Changing a minibinder one step at a time against a putative zinc protease domain

The target is a putative ATP-dependent zinc protease domain-containing protein from Candidatus Saccharibacteria bacterium. The binder is a helical minibinder of 94 residues.

Target sequence: MNSNRLILGYTEKIKIKQIDGTKISAPLVWAKVDTGAFSGVVHAENITEVGDKLEFDLFGDESLHMSISGFKTRYVRNTHGGRKKRYLADMIFEINGQEHTTKIGLDDRNKMKFDVLLGRYFIHAEQALVDTQRNIENDVEWKEMGE

Starting binder sequence: SNYSEEEQEEILIRVLKVFGYDPNDELMQFIVDTFRDYYRQDPETALMNVLRDLKRDMGDDGLLDFIREAAEANPGLFTQAEIDYLGELIARAQ

Modelled complex:
């Protein structure tokens, strides 16, 4: 029996412990487990490169301001034909008292209903199982489809 | 589709490089492996489904426009037929 495997509902209560090895005292938040995404994403605001560091307000919260140096960039087009950067970083999440490391996006996603989306890369890397009955009362996507 | 699995994968790899994915990155390898899994399930929708998933990660802004701009800046990167094909898939991917 694989009793050691991480079991995830479509939503999970998580805490971000580190981003690129930089510790943060972040609040416990609901994350959506999004099997329609590769990396997923963590919402941040005021994302700016300063020298060789990336600075941002985690969850758009100025009290959770961070500065990291280990990030990867991806490029997308803005509405004026130039390049707009998107960022990836290694993060450590705590789920049910256990720490998990993944590579995940950092982006300004004000329209998301969850500040964290966990994608298939995380599920695959952790060899996690998805239990559709777990945390069903907090699954915003499920409630919206049912309503 | 007119493209073989290998041709579709090569197209996908070029798209990922345009977006700045590192060929040696485990995330890029996972995306390519996902394409191969989709292809085994349904060759007709495999690349479309990967492009849909990429749009979800990247916030859905201007994927096709970015590919066209990269193609104009580097004329050998994609054929016009490949650009038209990607445009059709991205339009269907919502």
């Amino acid at each position: 029996m694989n009793s050691n495997r991480l079991i995830l509902g479509y939503t999970e209560k998580i805490k971000i412990k580190q981003i690129d090895g930089t510790k943060i005292s972040a609040p416990l938040v609901w994350a959506k487990v999004d099997t329609g995404a590769f990396s997923g994403v963590v919402h941040a605001e005021n994302i700016t490169e300063v020298g060789d560091k990336l600075e941002f307000d985690l969850f758009g919260d100025e009290s959770l301001h961070m500065s990291i140096s280990g990030f990867k960039t991806r490029y997308v087009r803005n509405t004026h034909g130039g390049r707009k950067k998107r960022y990836l970083a290694d993060m450590i999440f705590e789920i049910n008292g256990q720490e998990h490391t993944t590579k995940i996006g950092l982006d300004d996603r004000n329209k998301m209903k969850f500040d964290v989306l966990l994608g298939r890369y995380f599920i695959h890397a952790e060899q996690a199982l998805v239990d559709t009955q777990r945390n069903i009362e907090n699954d915003v996507e499920w409630k919206e489809m049912g309503e | 589709s007119n493209y073989s699995e290998e041709e579709q994968e090569e197209i996908l790899i070029r798209v990922l490089k345009v977006f700045g994915y590192d060929p040696n990155d485990e995330l890029m390898q996972f995306i390519v492996d996902t394409f191969r899994d989709y292809y085994r399930q349904d060759p007709e929708t495999a690349l479309m489904n990967v492009l849909r998933d990429l749009k979800r990660d990247m916030g859905d802004d201007g994927l096709l426009d970015f590919i066209r701009e990269a193609a104009e800046a580097n004329p050998g990167l994609f054929t016009q037929a490949e650009i038209d094909y990607l445009g059709e898939l991205i339009a269907r991917a919502q």

Nothing here has been tested at the bench: the structures and the effects on binding are all computed.

The site on the target has three parts. A loop from Asp34 to Gly40 presents Phe38, strands carry a basic stretch around Lys72, Arg74, Arg77 and Arg86, and a helix offers Arg120, Tyr121 and His124. In the starting model, binder helix 2 lays Leu27, Phe30, Ile31 and Thr34 against the target's Phe38 and helix. Binder helix 3 brings Asp53, Arg56, Asp57 and Met58 to the loop and strands. Binder acids at 22, 61 and 69 pair with target Lys72, Arg86 and Arg77. Each mutant below is compared with the template, meaning the best design so far, which at first is the starting binder.

The first mutant carries p.Phe19Ile + p.Ile31Val, and its annotation reads: probably a neutral change. Phe19, in helix 1, pairs backbone to backbone with target Tyr75 and rests on Val76. Ile19 keeps the pairing but loses the Val76 contact. In helix 2, Val31 still touches Phe38, as Ile31 does. All the side chains involved are nonpolar, which may be why little changes. The template stays as it was.

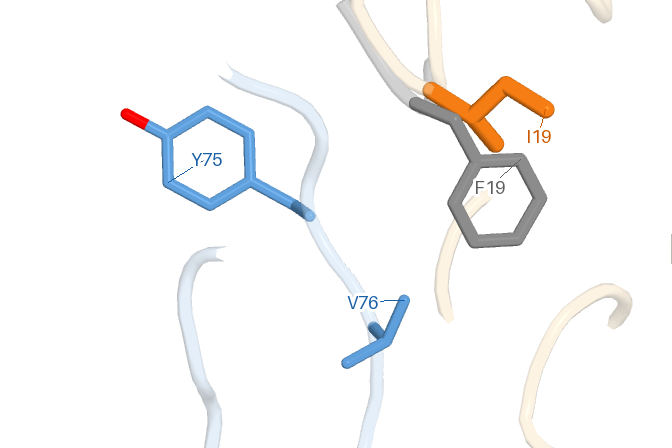
Binder p.Phe19Ile near target Tyr75 and Val76, with the old side chain in gray, the new one in orange and the target's residues in blue. In every panel, a dashed line is a polar contact in that particular model; a bond that most other predictions lack is treated as absent in the text.

Binding-wise, the p.Asp25Leu + p.Asp53Ile mutant is predicted to be badly impaired. In the template, Asp25 sits in a loop and only grazes target Lys72 and Lys103, while Asp53, in helix 3, lies on Phe38 and forms a salt bridge with Arg120. The mutant has no reliable modelled complex, so its contacts cannot be read. Both substitutions swap an acid near basic residues for a greasy side chain, a plausible reason for the loss, but the pair cannot be separated. The template is kept.

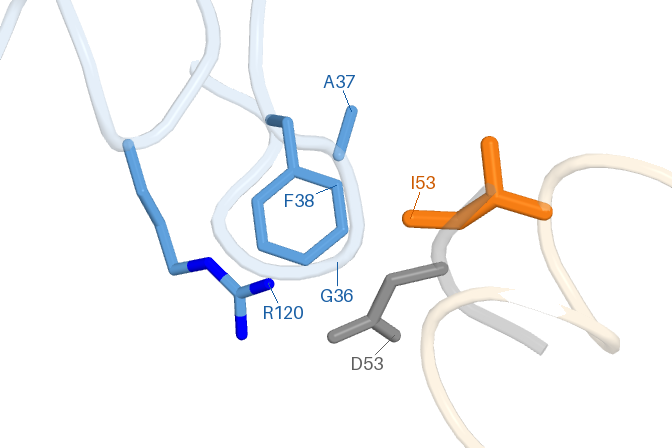
Binder p.Asp53Ile, laid onto the earlier design's pose, near target Gly36, Ala37, Phe38 and Arg120.

The short version for p.Met58Lys: likely worse binding. Met58, in helix 3, packs against target Val76, and its backbone hydrogen-bonds to Arg86. With lysine, the model no longer settles on a dependable pose. The likely problem is a positive charge brought close to the target's own arginines, Arg74 and Arg86. The template does not change.

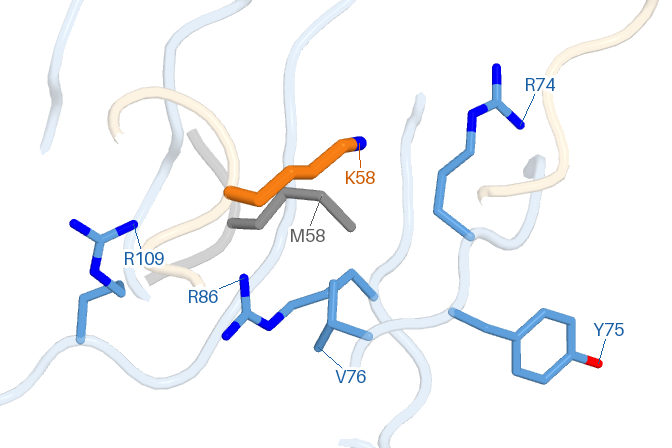
Binder p.Met58Lys near target Arg74, Tyr75, Val76, Arg86 and Arg109.

Computed p.Phe30Asp + p.Asp57Asn vs. the template: strongly negative for binding. Phe30, in helix 2, nestles among target Phe38, Arg120, Tyr121 and His124. Asp57, in helix 3, hydrogen-bonds to Ser39 and to the backbone of Phe38, Ser39 and Gly40. No trustworthy complex emerges for the mutant. Replacing an aromatic ring with a charge at 30 probably hurts, though the share due to Asn57 is unknown. The template carries on unchanged.

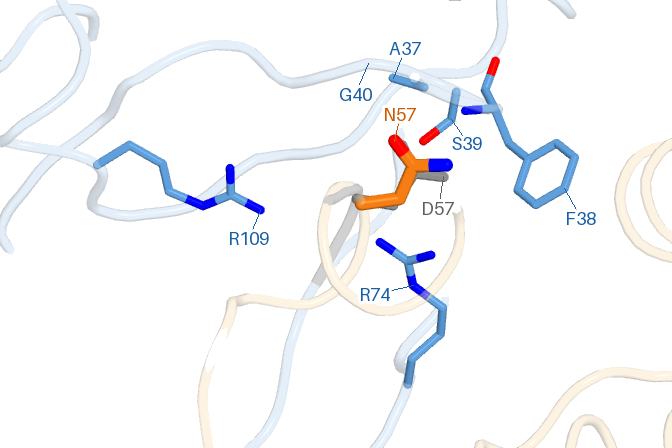
Binder p.Asp57Asn, laid onto the earlier design's pose, near target Ala37, Phe38, Ser39, Gly40, Arg74 and Arg109.

For p.Leu27Met, the annotation is: probably a neutral change. Leu27, in helix 2, packs on target Ser39, Leu88 and Tyr121. Met27 keeps Ser39 and Tyr121 but lets go of Leu88, and binder Asp57 loses its hydrogen bond to the backbone of Gly40. Leucine and methionine are both nonpolar and similar in size, which may explain the tolerance. The template stays.

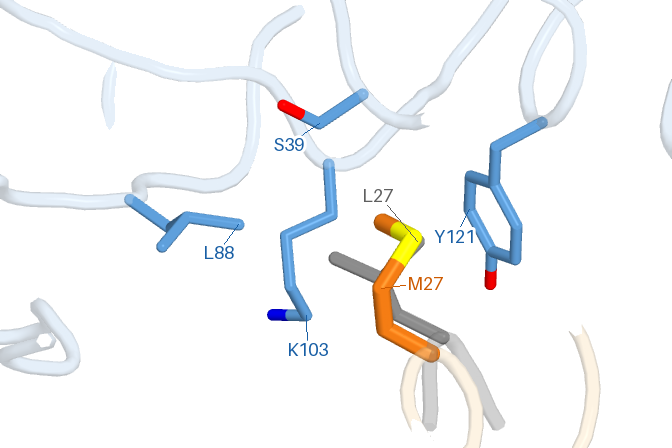
Binder p.Leu27Met near target Ser39, Leu88, Lys103 and Tyr121.

Binding-wise, the p.Phe19Gln + p.Met58Leu mutant is predicted to be improved. Gln19 gives up the contact with target Val76, but its side chain hydrogen-bonds to the backbone of Tyr75, and the backbone pairing there remains. Leu58 keeps its backbone bond to Arg86 and packs on Arg74, Val76 and Arg86, a wider patch than Met58 covers. Elsewhere, binder Asp25 forms a salt bridge with Lys103 and Phe66 reaches Arg83. The two substitutions arrive together, so neither can claim the gain. This mutant becomes the new template.

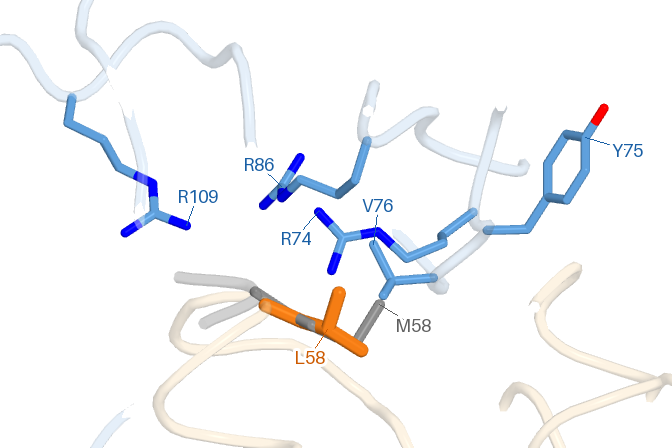
Binder p.Met58Leu near target Arg74, Tyr75, Val76, Arg86 and Arg109.

The short version for p.Gln19Trp + p.Asp22Tyr: likely much worse binding. The template's Gln19 bonds to the backbone of target Tyr75, and loop residue Asp22 forms a salt bridge with Lys72. The mutant yields no dependable complex. Tyrosine cannot supply the negative charge that Asp22 offers Lys72, which may contribute, but the bulky Trp19 could matter as much. The template is retained.

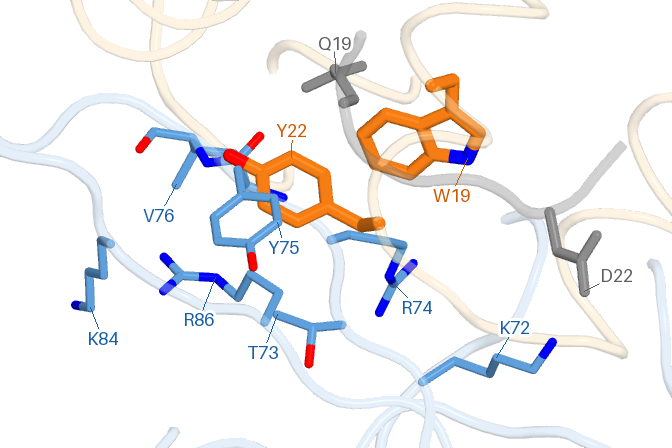
Binder p.Gln19Trp + p.Asp22Tyr, laid onto the earlier design's pose, near target Lys72, Thr73, Arg74, Tyr75, Val76, Lys84 and Arg86.

Computed p.Leu27Val vs. the template: negative for binding. Leu27 touches target Ser39, Leu88 and Tyr121, whereas Val27 keeps only Tyr121 and adds Lys103. Nearby, binder Asp25 trades its salt bridge with Lys103 for one with Arg74, and Tyr21 loses a hydrogen bond to Arg74. Valine is shorter than leucine or methionine, so it probably fills this spot less well. The template remains in place.

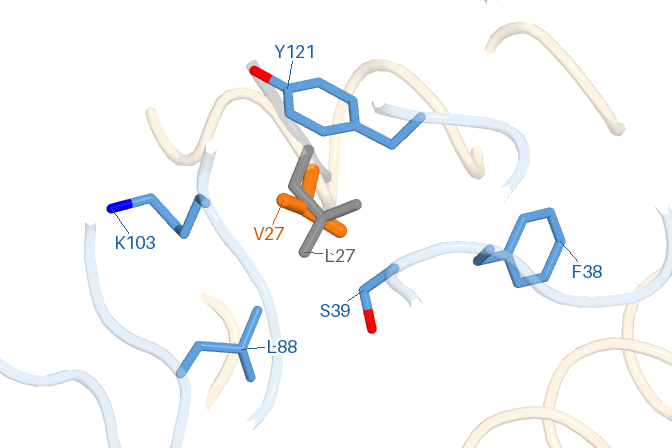
Binder p.Leu27Val near target Phe38, Ser39, Leu88, Lys103 and Tyr121.

Next comes p.Glu26Phe + p.Leu58Arg, annotated as probably a much worse binder. Glu26, in helix 2, hydrogen-bonds to target Tyr121 and packs on it, while Leu58 covers Arg74, Val76 and Arg86. The mutant's binding pose cannot be trusted. Arg58, like Lys58 earlier, would put a positive charge beside target arginines, a likely part of the trouble, but the effect of Phe26 is not isolated. The template holds.

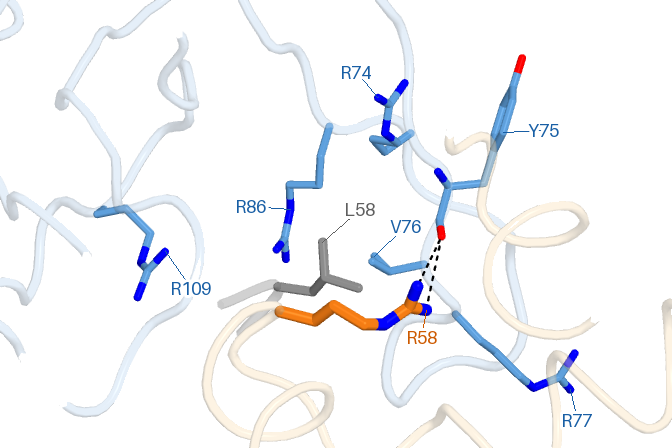
Binder p.Leu58Arg near target Arg74, Tyr75, Val76, Arg77, Arg86 and Arg109.

Binding-wise, the p.Gln19Glu + p.Asp57Ala mutant is predicted to be badly impaired. In the template, Asp57 hydrogen-bonds to target Ser39 and to the backbone of Phe38, Ser39 and Gly40, and forms a salt bridge with Arg74. Here too, no firm complex is modelled. Alanine can make none of those side-chain polar contacts, which probably counts against it, though Glu19 changes at the same time. The template is not replaced.

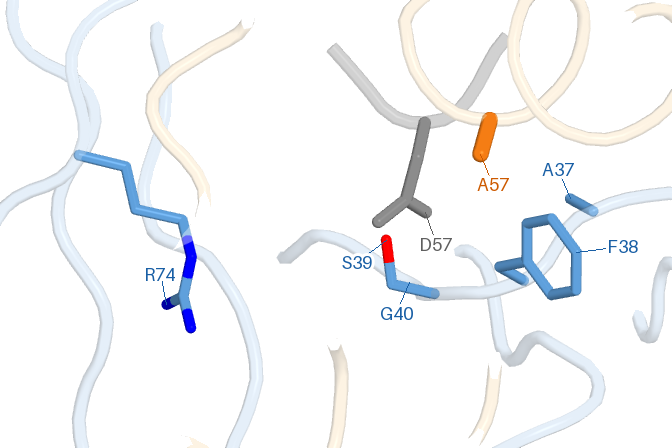
Binder p.Asp57Ala near target Ala37, Phe38, Ser39, Gly40 and Arg74.

The short version for p.Arg56Tyr + p.Asp65Glu: likely better binding. Arg56, in helix 3, forms a salt bridge with target Asp34 and packs on Gly36. Tyr56 replaces the salt bridge with a hydrogen bond to Asp34 and packs on Asp34, Gly36 and Ala37. In helix 4, Glu65 only skims Arg77, on which Asp65 packs. Binder Asp61 gains a hydrogen bond to the backbone of Thr79, while Gln19 loses its side-chain bond to Tyr75. Tyrosine's flat ring may suit the small loop residues, but the two substitutions are not tested apart. This mutant is the new template.

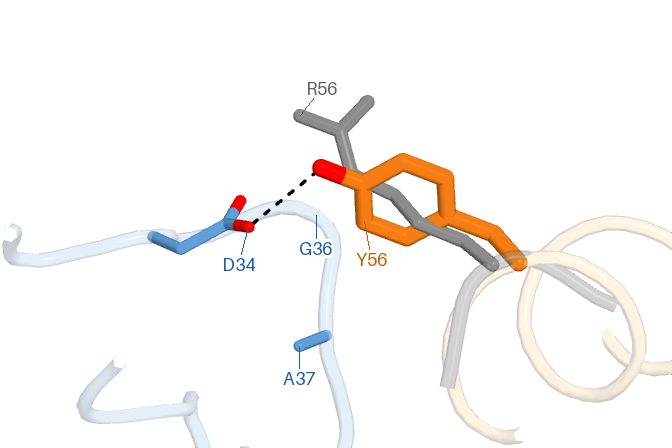
Binder p.Arg56Tyr near target Asp34, Gly36 and Ala37.

Computed p.Asp60Asn vs. the template: flat for binding. Asp60, in the loop after helix 3, packs on target Val76. Asn60 does the same and adds a side-chain hydrogen bond to the backbone of Arg77, while Gln19 regains its bond to the backbone of Tyr75. The contacts do not show why these additions bring no predicted gain. The template stays as it is.

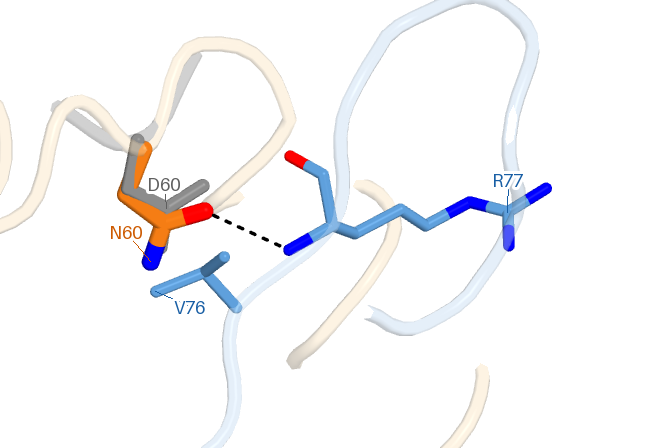
Binder p.Asp60Asn near target Val76 and Arg77.

The annotation for p.Ile31Trp is: probably a much worse binder. Ile31 packs on target Phe38, and so does Trp31. The neighbors shift, however: Leu27 leaves Ser39 for Phe38, Asp53 loses Phe38, and Tyr56 no longer packs on Asp34. Tryptophan is much larger than isoleucine, so it may be crowding this part of the interface. The template is unchanged.

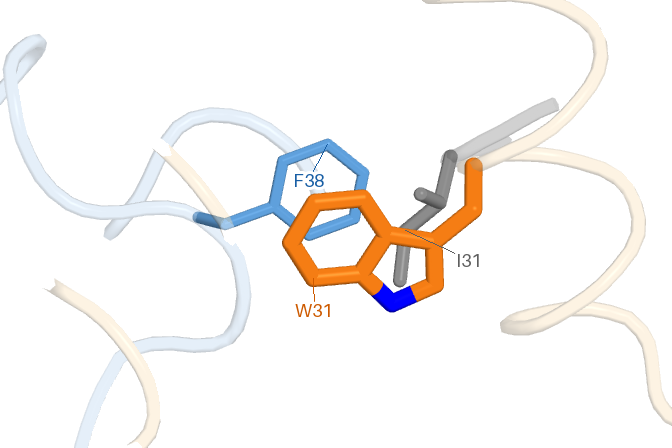
Binder p.Ile31Trp near target Phe38.

Binding-wise, the p.Gly59Glu mutant is predicted to be improved. Gly59, in the loop after helix 3, has only faint contact with target Arg86 and Arg109. Glu59 packs on Arg109 and forms a salt bridge with it, and its backbone hydrogen-bonds to Arg86. It also sits near Asp107, a like charge. The pairing of opposite charges with Arg109 probably outweighs that. As the only substitution, it accounts for the predicted gain, and the mutant becomes the template.

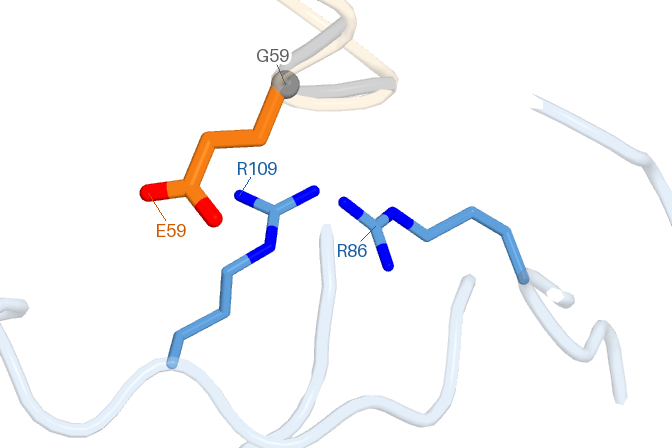
Binder p.Gly59Glu near target Arg86 and Arg109.

The short version for p.Asn24Gly + p.Ala73Lys: likely no change. Neither Asn24, in a loop, nor Ala73, in helix 4, has a lasting contact with the target. Gly24 makes none either, and Lys73 merely comes near the like-charged Arg83. Gln19 loses its side-chain bond to Tyr75. Both positions lie at the margin of the interface, which probably explains the small effect. The template is kept.

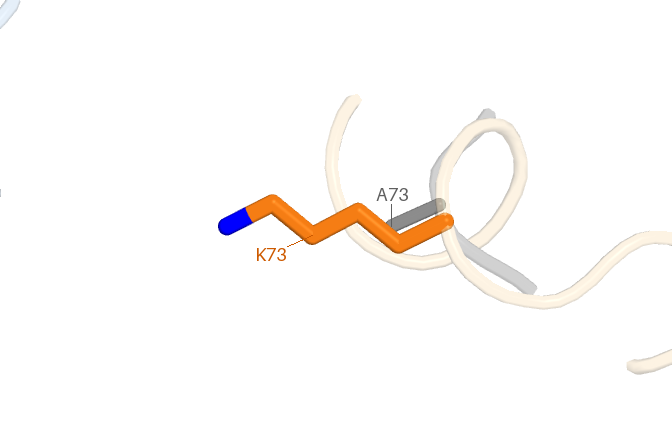
Binder p.Ala73Lys, with no target residue close enough to be drawn.

Computed p.Asp53Ser + p.Leu54Phe vs. the template: strongly negative for binding. Ser53 still touches target Phe38 but has a hydrogen bond to Arg120 where Asp53 has a salt bridge. Phe54 packs on Phe38, as Leu54 does. Farther away, binder Asp25 loses its salt bridge with Lys72, and Tyr56 its hydrogen bond to Asp34. Losing the negative charge opposite Arg120 is a likely factor, but the larger Phe54 may be another. The template remains.

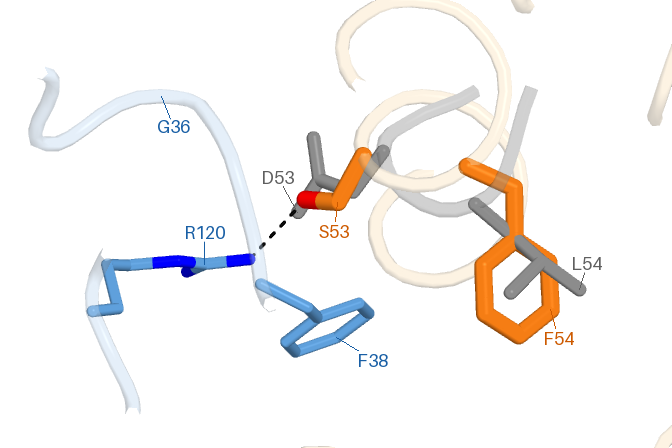
Binder p.Asp53Ser + p.Leu54Phe near target Gly36, Phe38 and Arg120.

For p.Leu58Lys, the annotation is: probably a much worse binder. Leu58 packs on target Arg74, Val76 and Arg86, with a backbone hydrogen bond to Arg86. Lys58 holds no stable contact at all, and binder Asp25 loses its salt bridge with Lys72. As with the earlier lysine, a positive charge near target arginines is the probable cause. The template stands.

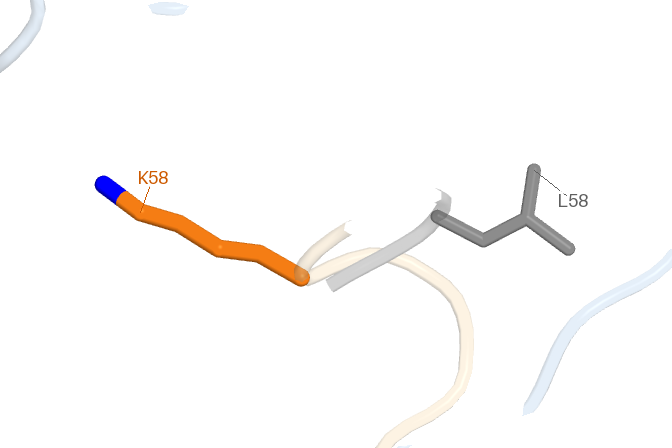
Binder p.Leu58Lys, with the old binder laid onto the new pose and no target residue close enough to be drawn.

Binding-wise, the p.Glu69Trp mutant is predicted to be unchanged. Glu69, in helix 4, packs on target Arg77 and forms a salt bridge with it. Trp69 keeps the packing and loses the salt bridge. Binder Gln19 and Asp61 also lose side-chain bonds to the backbone of Tyr75 and Thr79. An aromatic ring can sit well against arginine, which may offset the lost charge. The template does not change.

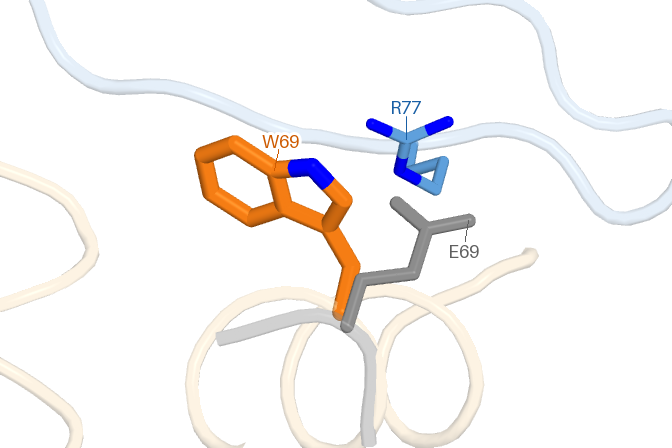
Binder p.Glu69Trp near target Arg77.

The overall best is therefore the template set by p.Gly59Glu. Relative to the start it carries p.Phe19Gln + p.Arg56Tyr + p.Met58Leu + p.Gly59Glu + p.Asp65Glu, and it is predicted to bind far better.

Final binder sequence: SNYSEEEQEEILIRVLKVQGYDPNDELMQFIVDTFRDYYRQDPETALMNVLRDLKYDLEDDGLLEFIREAAEANPGLFTQAEIDYLGELIARAQ

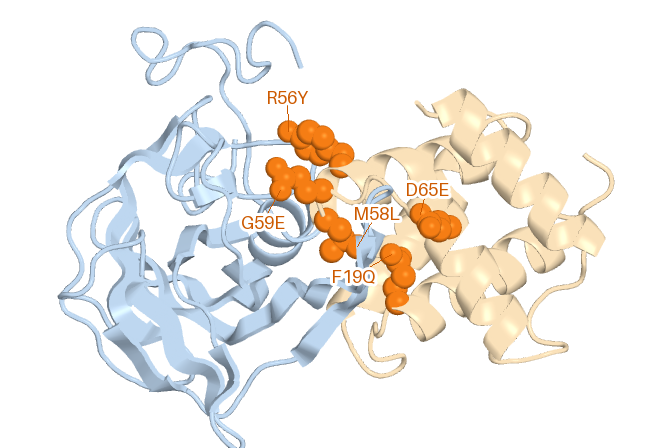
The whole final complex, with the target in pale blue, the binder in pale orange and the side chains that differ from the start as orange spheres.

What does this target want from a binder? The predictions favor a nonpolar side chain at 58, against Val76 and between Arg74 and Arg86. Lysine fails there on its own in two different templates, and arginine fails in a pair. At 59 they favor glutamate, facing Arg109. At 27, leucine or methionine suits the patch formed by Ser39 and Tyr121, while valine is too short a fit. At 31, a modest nonpolar residue suits Phe38: tryptophan is disfavored, and valine is tolerated alongside a change at 19.

Other lessons are less certain because the substitutions came in pairs. Tyr56 against the Asp34 to Ala37 loop and Gln19 beside Tyr75 both belong to predicted gains. Keeping Phe30 among the target's aromatic residues, Asp53 opposite Arg120, Asp57 at the Phe38 to Gly40 loop, and acids at 22 and 25 near the lysines looks prudent, since every mutant that alters one of them is predicted to be far worse. Positions 60 and 69 tolerate the single changes tried, and 24 and 73 tolerate theirs together. Above all, the predictions advise against adding positive charge beside the target's arginines or removing the acids that face its basic residues, with Glu69 the one exception seen here.